Designing a minibinder against an actinomycete HPt domain

The target was a histidine-containing phosphotransfer (HPt) domain-containing protein from Actinomycetes.

Target sequence: MTTAPVIDTDALGRLGEQLGDPEVLCGFIRRYEKMLDQRVERLHHALNTQDHEDWMDAVLSLKTSSAMAGAAALSQLAAELQDHLAKRPPDPVRWPVTDCLDSVMAKLRHLAKETARQLQLFLDRLSGGSQPA

Starting binder: SEIKRIILQALFELFEKLEGEWSGVRKEMRRVRRDPSLSEEERRREMREYEEERKILRQIKKIVRVSLFEAFEEMMRPQ

Predicted starting complex, target first:
């Protein structure tokens, strides 16, 4: 999209300064990465199980955790999904149109992979920068 | 500053624990819905108990999520 970067590295740098310990920041980012696939899977499953409260909880968890981890593009996409889902509860028989759901989930998975990749590059720079000791 | 960091970490850990509890309840509801060995009456009773638990968890998660975001914004504020 044209609005938010995949990773807000300035925000991550400031978070690291506030935490004061690069190992704490690394732990936070690794935990986010580990949960990211699970959160995307939860959202997909909630849409398939016809439980509108389930997918609202899943999308809010994705939005909030992404905002805190500097994953700005993911947080923005989750906010857009949240708004869309709140206005139009899915019909259990035909919601969503399979093309629309497949397209949204493909976009989400692609962005999640790119986010994890860029977060790993950020982690590698932290290790390389503070390394020899 | 140290207090803000401690509060943020505690709220984050609580949020993750609540996410685990939420996942566990959903997993059990899925199992109960699909288990053919349960009677219809037994299935309905267990599903109602889990739905009540999810309702409580959702409210607690909402409070924790809002508090966590506020604590995060406070820590990231300049000065």
């Amino acid at each position: 999209m044209t609005t938010a970067p995949v990773i807000d590295t300035d925000a991550l740098g400031r978070l690291g300064e506030q935490l004061g310990d690069p190992e704490v920041l690394c732990g936070f980012i690794r935990r986010y990465e580990k949960m990211l696939d699970q959160r995307v899977e939860r959202l997909h499953h909630a849409l398939n199980t016809q439980d509108h409260e389930d997918w609202m909880d899943a999308v809010l968890s994705l939005k909030t955790s992404s905002a805190m981890a500097g994953a700005a593009a993911l947080s923005q996409l989750a906010a857009e999904l949240q708004d869309h889902l709140a206005k139009r509860p899915p019909d259990p028989v035909r919601w969503p149109v399979t093309d629309c759901l497949d397209s949204v989930m493909a976009k989400l998975r692609h962005l999640a992979k790119e986010t994890a990749r860029q977060l790993q590059l950020f982690l590698d720079r932290l290790s390389g920068g503070s390394q020899p000791a | 500053s140290e207090i803000k960091r401690i509060i943020l970490q505690a709220l984050f850990e609580l949020f993750e624990k609540l996410e685990g509890e939420w996942s566990g309840v959903r997993k059990e509801m899925r199992r109960v819905r699909r288990d053919p060995s349960l009677s219809e009456e037994e299935r309905r009773r267990e599903m109602r108990e889990y739905e009540e638990e999810r309702k409580i968890l959702r409210q607690i998660k909402k409070i924790v999520r809002v508090s966590l975001f506020e604590a995060f914004e406070e820590m990231m504020r300049p000065q």

All structures and binding outcomes here are predictions from modeled interfaces, and none was measured.

1. The first variant, p.Glu19Trp + p.Phe72Leu, was strongly disfavored by the calculation. In the starting baseline, binder Glu19 made salt bridges to target Arg39 and Arg42 and a hydrogen bond to Ser61, while binder Phe72 lay against target Met68. The variant could not be placed reliably. Losing either the charge or the aromatic ring might have been responsible.

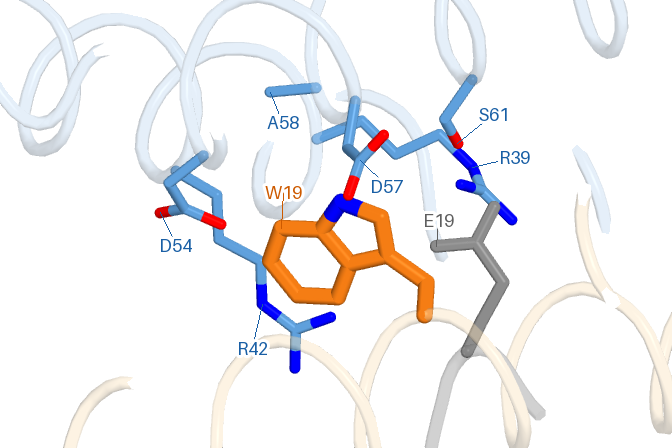
Position of p.Glu19Trp near target Arg39, Arg42 and Ser61, with the old side chain in gray, the new in orange and target residues in blue. These views use one predicted model apiece and draw its polar contacts as dashes; only those that persist from model to model count as bonds in the text.

2. With p.Glu19Ala + p.Phe72Tyr, the binder was far less likely to bind, by the model. Again no dependable complex emerged. Tyrosine preserved the ring beside target Met68, but alanine had nothing to offer the target's arginines, which cast suspicion on binder position 19.

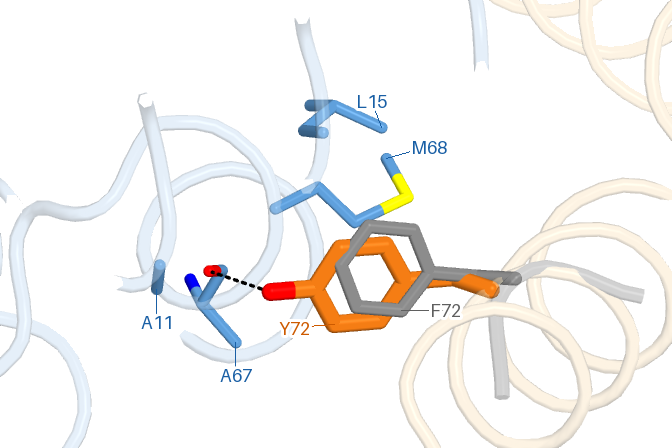
The p.Phe72Tyr site with target Ala11, Leu15, Ala67 and Met68.

3. On its own, p.Phe72Tyr was predicted to boost binding, and it became the baseline. The ring stayed on target Met68 and now also reached Leu15, plausibly covering more of that hydrophobic patch. This also traced the previous loss to p.Glu19Ala.

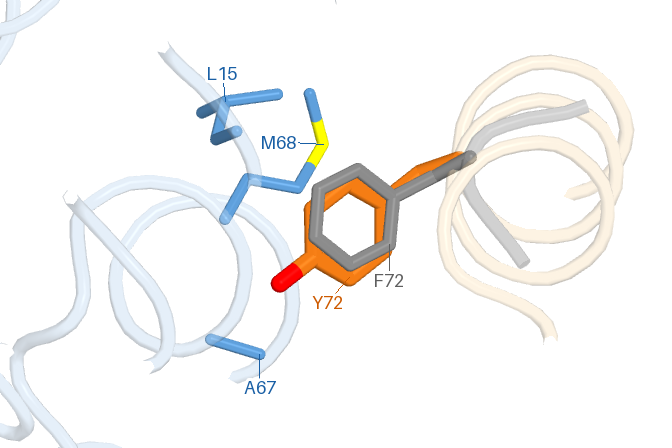
Close-up of p.Phe72Tyr beside target Leu15, Ala67 and Met68.

4. The calculation heavily disfavored p.Ser23Lys. Binder Ser23 had only grazed target Gln38, yet the variant had no trustworthy pose. So light a contact does not explain the loss, although a long cation may be unwelcome near the target's Arg39 and Arg42.

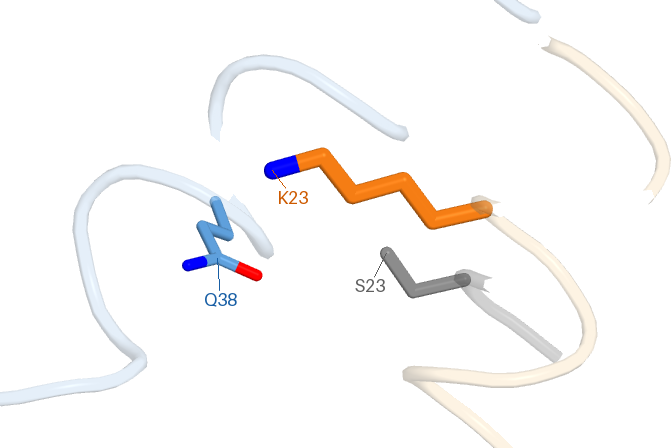
The p.Ser23Lys mutation and target Gln38.

5. The pair p.Glu16Met + p.Arg54His was predicted to diminish binding. Binder Met16 exchanged the glutamate's salt bridges with target Arg31 and Arg39 for packing against Arg31 and Met35, and binder Glu13 took over the pairing with Arg31. On the second helix, His54 gave up the arginine's salt bridge to target Asp51 and found no lasting partner. That uncompensated loss seemed the likelier cost, though the mutations were not separated.

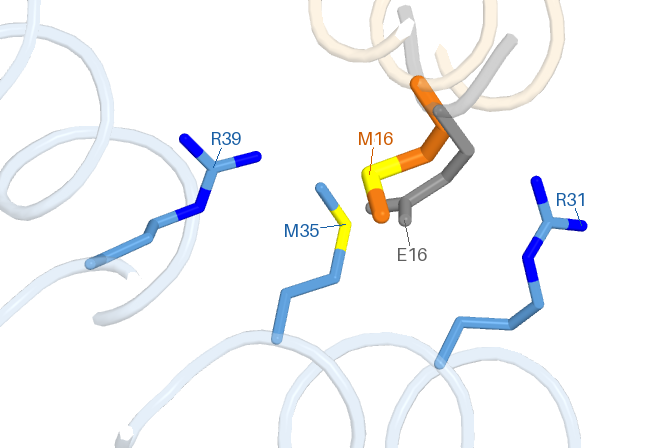
View of p.Glu16Met with target Arg31, Met35 and Arg39.

6. By the model, p.Gln9Ile + p.Glu19Gln + p.Arg65Asp + p.Phe69Trp was much less likely to bind. Binder Ile9 packed against target Leu19 and Val24, and binder Trp69 shifted from target Thr64 toward Lys63 while keeping Ala67. However, binder Gln19 lost the salt bridge to target Arg39, and binder Asp65 put a negative charge beside target Asp57, where arginine had formed an ion pair. The electrostatic changes probably outweighed any added packing.

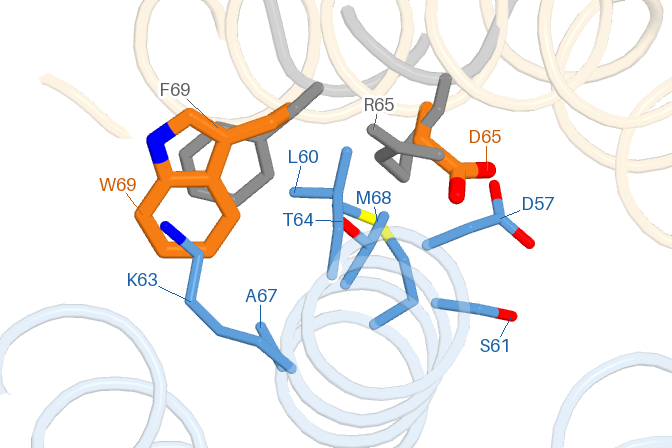
Positions of p.Arg65Asp and p.Phe69Trp among target Asp57, Leu60, Lys63, Thr64 and Ala67.

7. The mutation p.Phe15Trp left predicted binding essentially unchanged. The indole kept the contact with target Ser61 and extended to Ser65, and binder Phe69 picked up target Met68. There was evidently room for a larger ring, but the baseline kept phenylalanine.

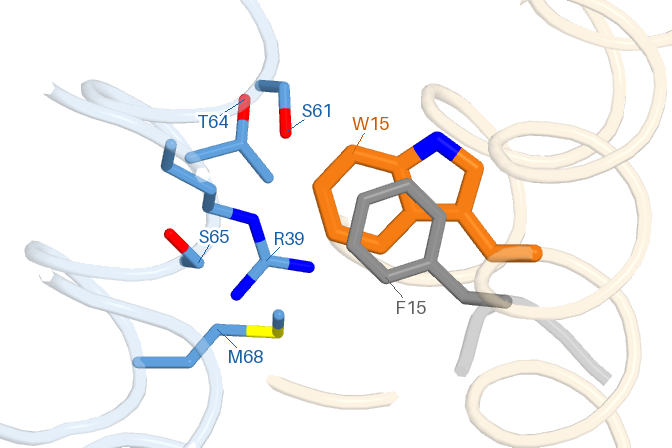
Close-up of p.Phe15Trp with target Arg39, Ser61, Thr64, Ser65 and Met68.

8. Introducing p.Glu19Phe was predicted to diminish binding sharply. No convincing pose remained. A phenyl ring could replace neither the salt bridge to target Arg39 nor the hydrogen bond to Ser61, and relieving the glutamate's proximity to target Asp57 was apparently no compensation.

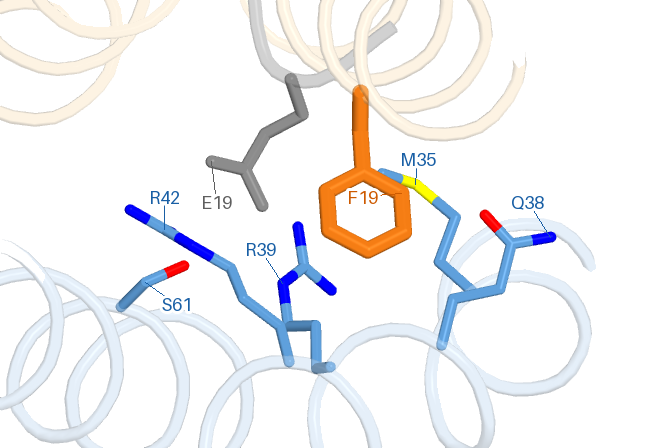
The p.Glu19Phe site facing target Met35, Gln38, Arg39, Arg42 and Ser61.

9. The calculation was about indifferent to p.Glu16Trp, which was not carried forward. Tryptophan spread across target Phe28, Arg31, Tyr32 and Met35 in place of the salt bridges, and binder Glu13 again paired with Arg31. Binder Phe12 gained packing, while binder Arg65 and Phe69 came away from target Thr64. Gains and losses seemed to cancel, suggesting that position 16 did not need its charge.

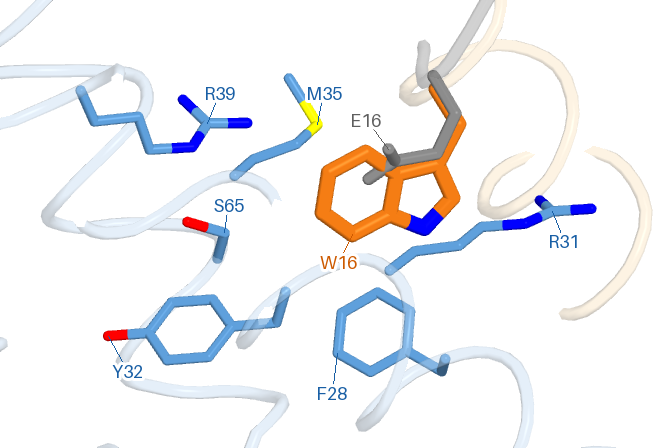
View of p.Glu16Trp with target Phe28, Arg31, Tyr32 and Met35.

10. The variant p.Arg5Lys + p.Glu19Lys was far less likely to bind, by the model, which could not settle on a complex. Binder Arg5 had rested on target Leu19, and lysine there was a conservative change. Reversing the charge at binder position 19, opposite target Arg39, was the more probable cause.

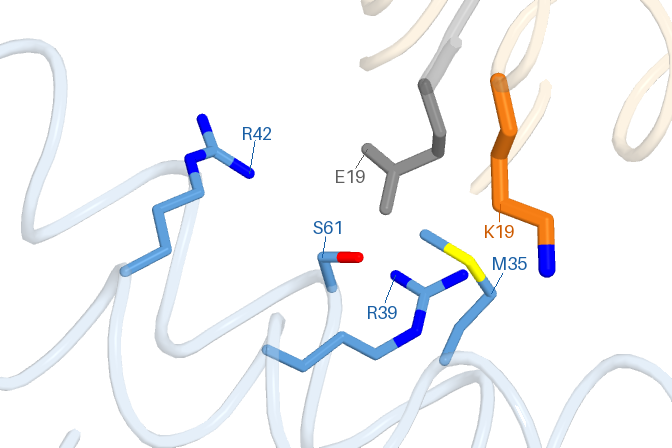
The p.Glu19Lys mutation near target Met35, Arg39, Arg42 and Ser61.

11. Next, p.Glu19Tyr was strongly disfavored by the calculation, and its pose was uncertain. Tyrosine can hydrogen-bond, but it fared like phenylalanine, suggesting that a hydroxyl could not stand in for the carboxylate at target Arg39.

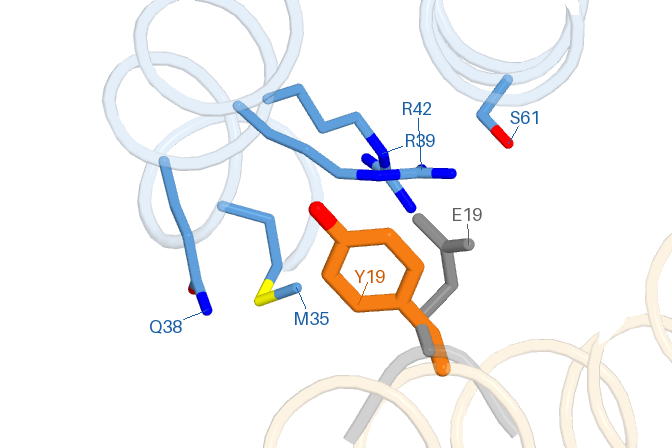
The p.Glu19Tyr variant overlaid on the baseline pose, with target Gln38, Arg39, Arg42 and Ser61.

12. Together, p.Arg58Tyr + p.Met76Trp were predicted to diminish binding greatly. Binder Tyr58 lost the salt bridge to target Glu53, and the neighboring pair between binder Arg54 and target Asp51 also broke. Binder Met76 had nestled among target Ala11, Arg14 and Leu15, whereas the rigid tryptophan kept only Ala11. Both ends of the second helix thus seemed to lose their hold, despite new packing by binder Phe15 and Trp22.

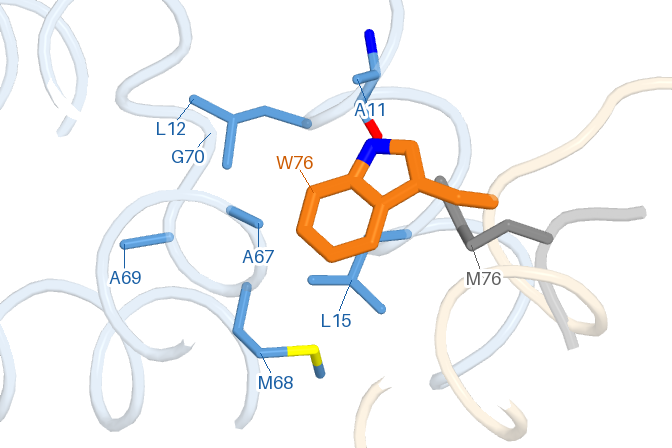
Close-up of p.Met76Trp with target Ala11, Leu12, Leu15, Ala67 and Met68.

13. The combination p.Phe12Leu + p.Glu16Ala + p.Arg58Lys + p.Tyr72Arg was much less likely to bind, by the model. It yielded no reliable pose. It removed the rings lying on target Phe28 and on Leu15 and Met68, put a charge at the latter hydrophobic patch, and truncated the side chain facing target Arg31. Lysine at least kept the charge opposite target Glu53, but no single mutation could be blamed.

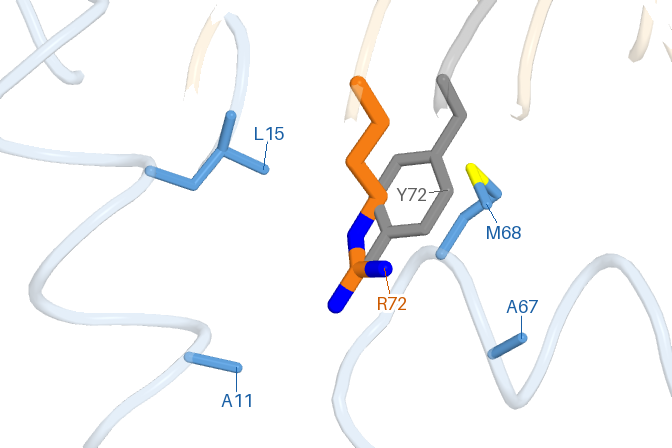
The p.Tyr72Arg site with target Ala11, Leu15, Ala67 and Met68.

14. The calculation favored p.Phe12Tyr + p.Phe15Trp + p.Arg33Lys + p.Lys61Met, and all were carried into the new baseline. Binder Tyr12 added target Arg31 and Met68 to its contact with Phe28, and binder Trp15 lay against target Arg39, Ser61, Thr64 and Ser65. Binder Met61 gave up a salt bridge to target Asp57 but removed a positive charge near Arg42, while binder Lys33 stayed off the interface. Binder Glu19 lost its hydrogen bond to target Ser61 but paired with both Arg39 and Arg42. Since Trp15 alone had been neutral, the gain probably needed at least one of the other mutations.

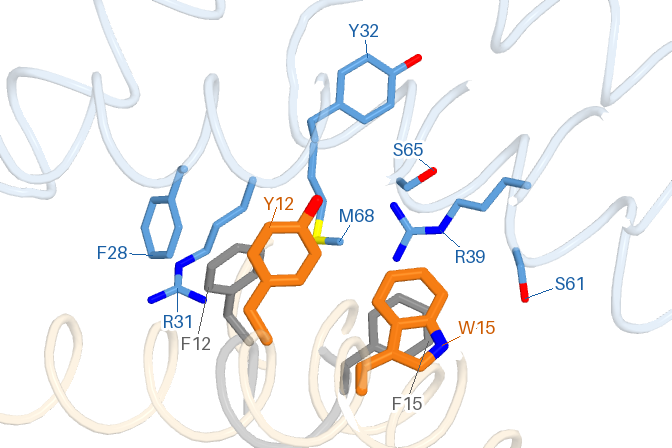
View of p.Phe12Tyr and p.Phe15Trp with target Phe28, Arg31, Arg39, Ser61, Ser65 and Met68.

15. For p.Glu19Pro + p.Lys62Arg + p.Leu68Tyr + p.Met75Tyr, the model predicted a steep fall in binding. The complex was left undefined. Proline removed the salt bridges to target Arg39 and Arg42 and may have distorted the binder's first helix. The tyrosines could also have crowded target Met68, Gln18 and Leu19, whereas binder Lys62 had scarcely reached target Asp57.

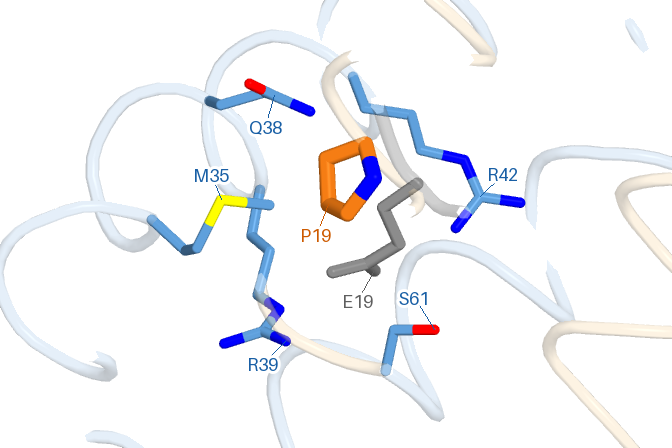
The variant containing p.Glu19Pro superimposed on the baseline pose, with target Met35, Gln38, Arg39 and Arg42.

16. Tried on this baseline, p.Glu19Phe was disfavored by the calculation. The binder adopted a different pose, with Phe19 against target Arg14, Leu15 and Gln18, away from Arg39 and Arg42. This suggested that the glutamate helped fix the binder's placement.

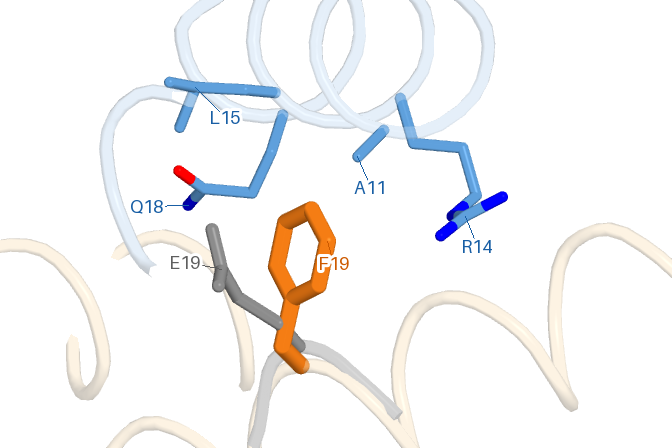
The p.Glu19Phe mutation with the baseline binder laid onto the variant's pose, beside target Ala11, Arg14, Leu15 and Gln18.

17. With p.Leu8Phe + p.Glu16Met, the binder was more likely to bind, by the model, and this became the baseline. Binder Leu8 had only brushed target Leu19, but phenylalanine packed against both Leu19 and Phe28. Binder Met16 lay along target Arg31 and Met35, leaving the Arg31 salt bridge to binder Glu13. Binder Ser23 gained a hydrogen bond to target Gln38, while binder Tyr72 and Met75 slipped off target Leu15 and Leu19, respectively. Fuller hydrophobic packing along the first helix plausibly explained the gain, though neither mutation was tested alone.

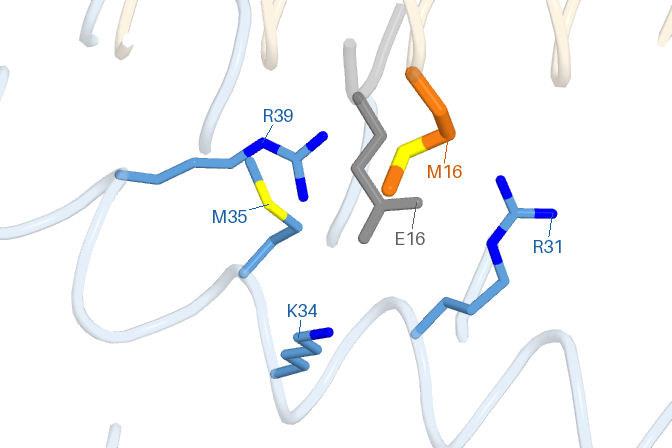
Close-up of p.Glu16Met with target Arg31, Lys34, Met35 and Arg39.

18. The set p.Trp15Phe + p.Met16Glu + p.Glu19Ala + p.Trp22Leu was predicted to diminish binding severely. Binder Phe15 lost target Ser61, and binder Glu16 traded its packing for a salt bridge to target Arg31, as Glu13 lost its own. Binder Ala19 and Leu22 made no lasting contacts, leaving behind target Met35, Arg39, Arg42 and Asp54, and binder Arg58 parted from target Glu53. Given the earlier variants, losing Glu19 probably contributed heavily.

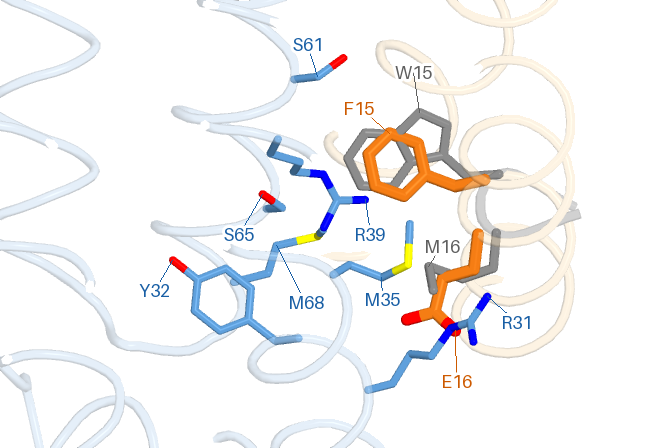
Positions of p.Trp15Phe and p.Met16Glu near target Arg31, Met35, Arg39, Ser61 and Ser65.

19. The calculation disfavored p.Met75Gln. Methionine had packed against target Gln18, whereas the similarly sized but polar glutamine only skimmed Gln18 and Leu19. Small gains by binder Tyr12 and Trp15 did not compensate, suggesting that this edge preferred a nonpolar side chain.

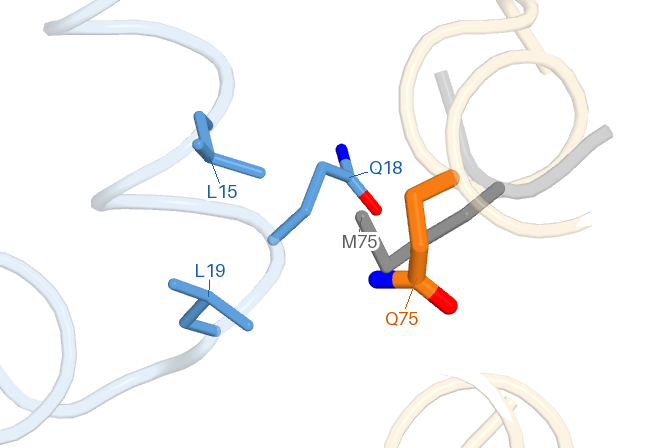
The p.Met75Gln site with target Leu15, Gln18 and Leu19.

The best design was variant 17, carrying p.Leu8Phe + p.Phe12Tyr + p.Phe15Trp + p.Glu16Met + p.Arg33Lys + p.Lys61Met + p.Phe72Tyr. It had a confidently modeled interface and was far more likely to bind than the starting design, by the model.

Final binder: SEIKRIIFQALYELWMKLEGEWSGVRKEMRRVKRDPSLSEEERRREMREYEEERKILRQIMKIVRVSLFEAYEEMMRPQ

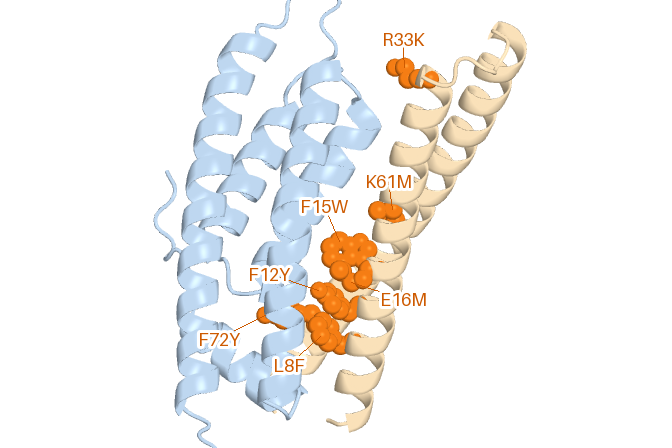
The whole final complex, with the target in pale blue, the binder in pale orange and side chains that differ from the start as orange spheres.

Most clearly, the predictions favored glutamate at binder position 19, paired with target Arg39. Every variant that replaced it was disfavored, whether the substitute was small, aromatic, polar or basic. Around it, they favored aromatic rings at binder positions 8, 12 and 15, covering target Leu19, Phe28, Arg31 and the surface around Ser61 and Ser65. Binder position 16 accepted a hydrophobic side chain against target Met35, with Glu13 supplying the charge for Arg31. The best design also kept Trp22 against target Arg42 and Asp54, and a small serine at 23.

On the second helix, the predictions favored keeping arginines at binder positions 54, 58 and 65 opposite target Asp51, Glu53, Asp54 and Asp57, although these were changed only in combinations. Further along, they favored Tyr72 beside Leu68 and Phe69, all on target Met68, and flexible, nonpolar methionines at 75 and 76 against target Arg14, Leu15 and Gln18. The calculations argued against losing Glu19, placing lysine at 23 or glutamine at 75, and, less certainly, putting an acid at 65, a charge at 72 or a bulky ring at 76.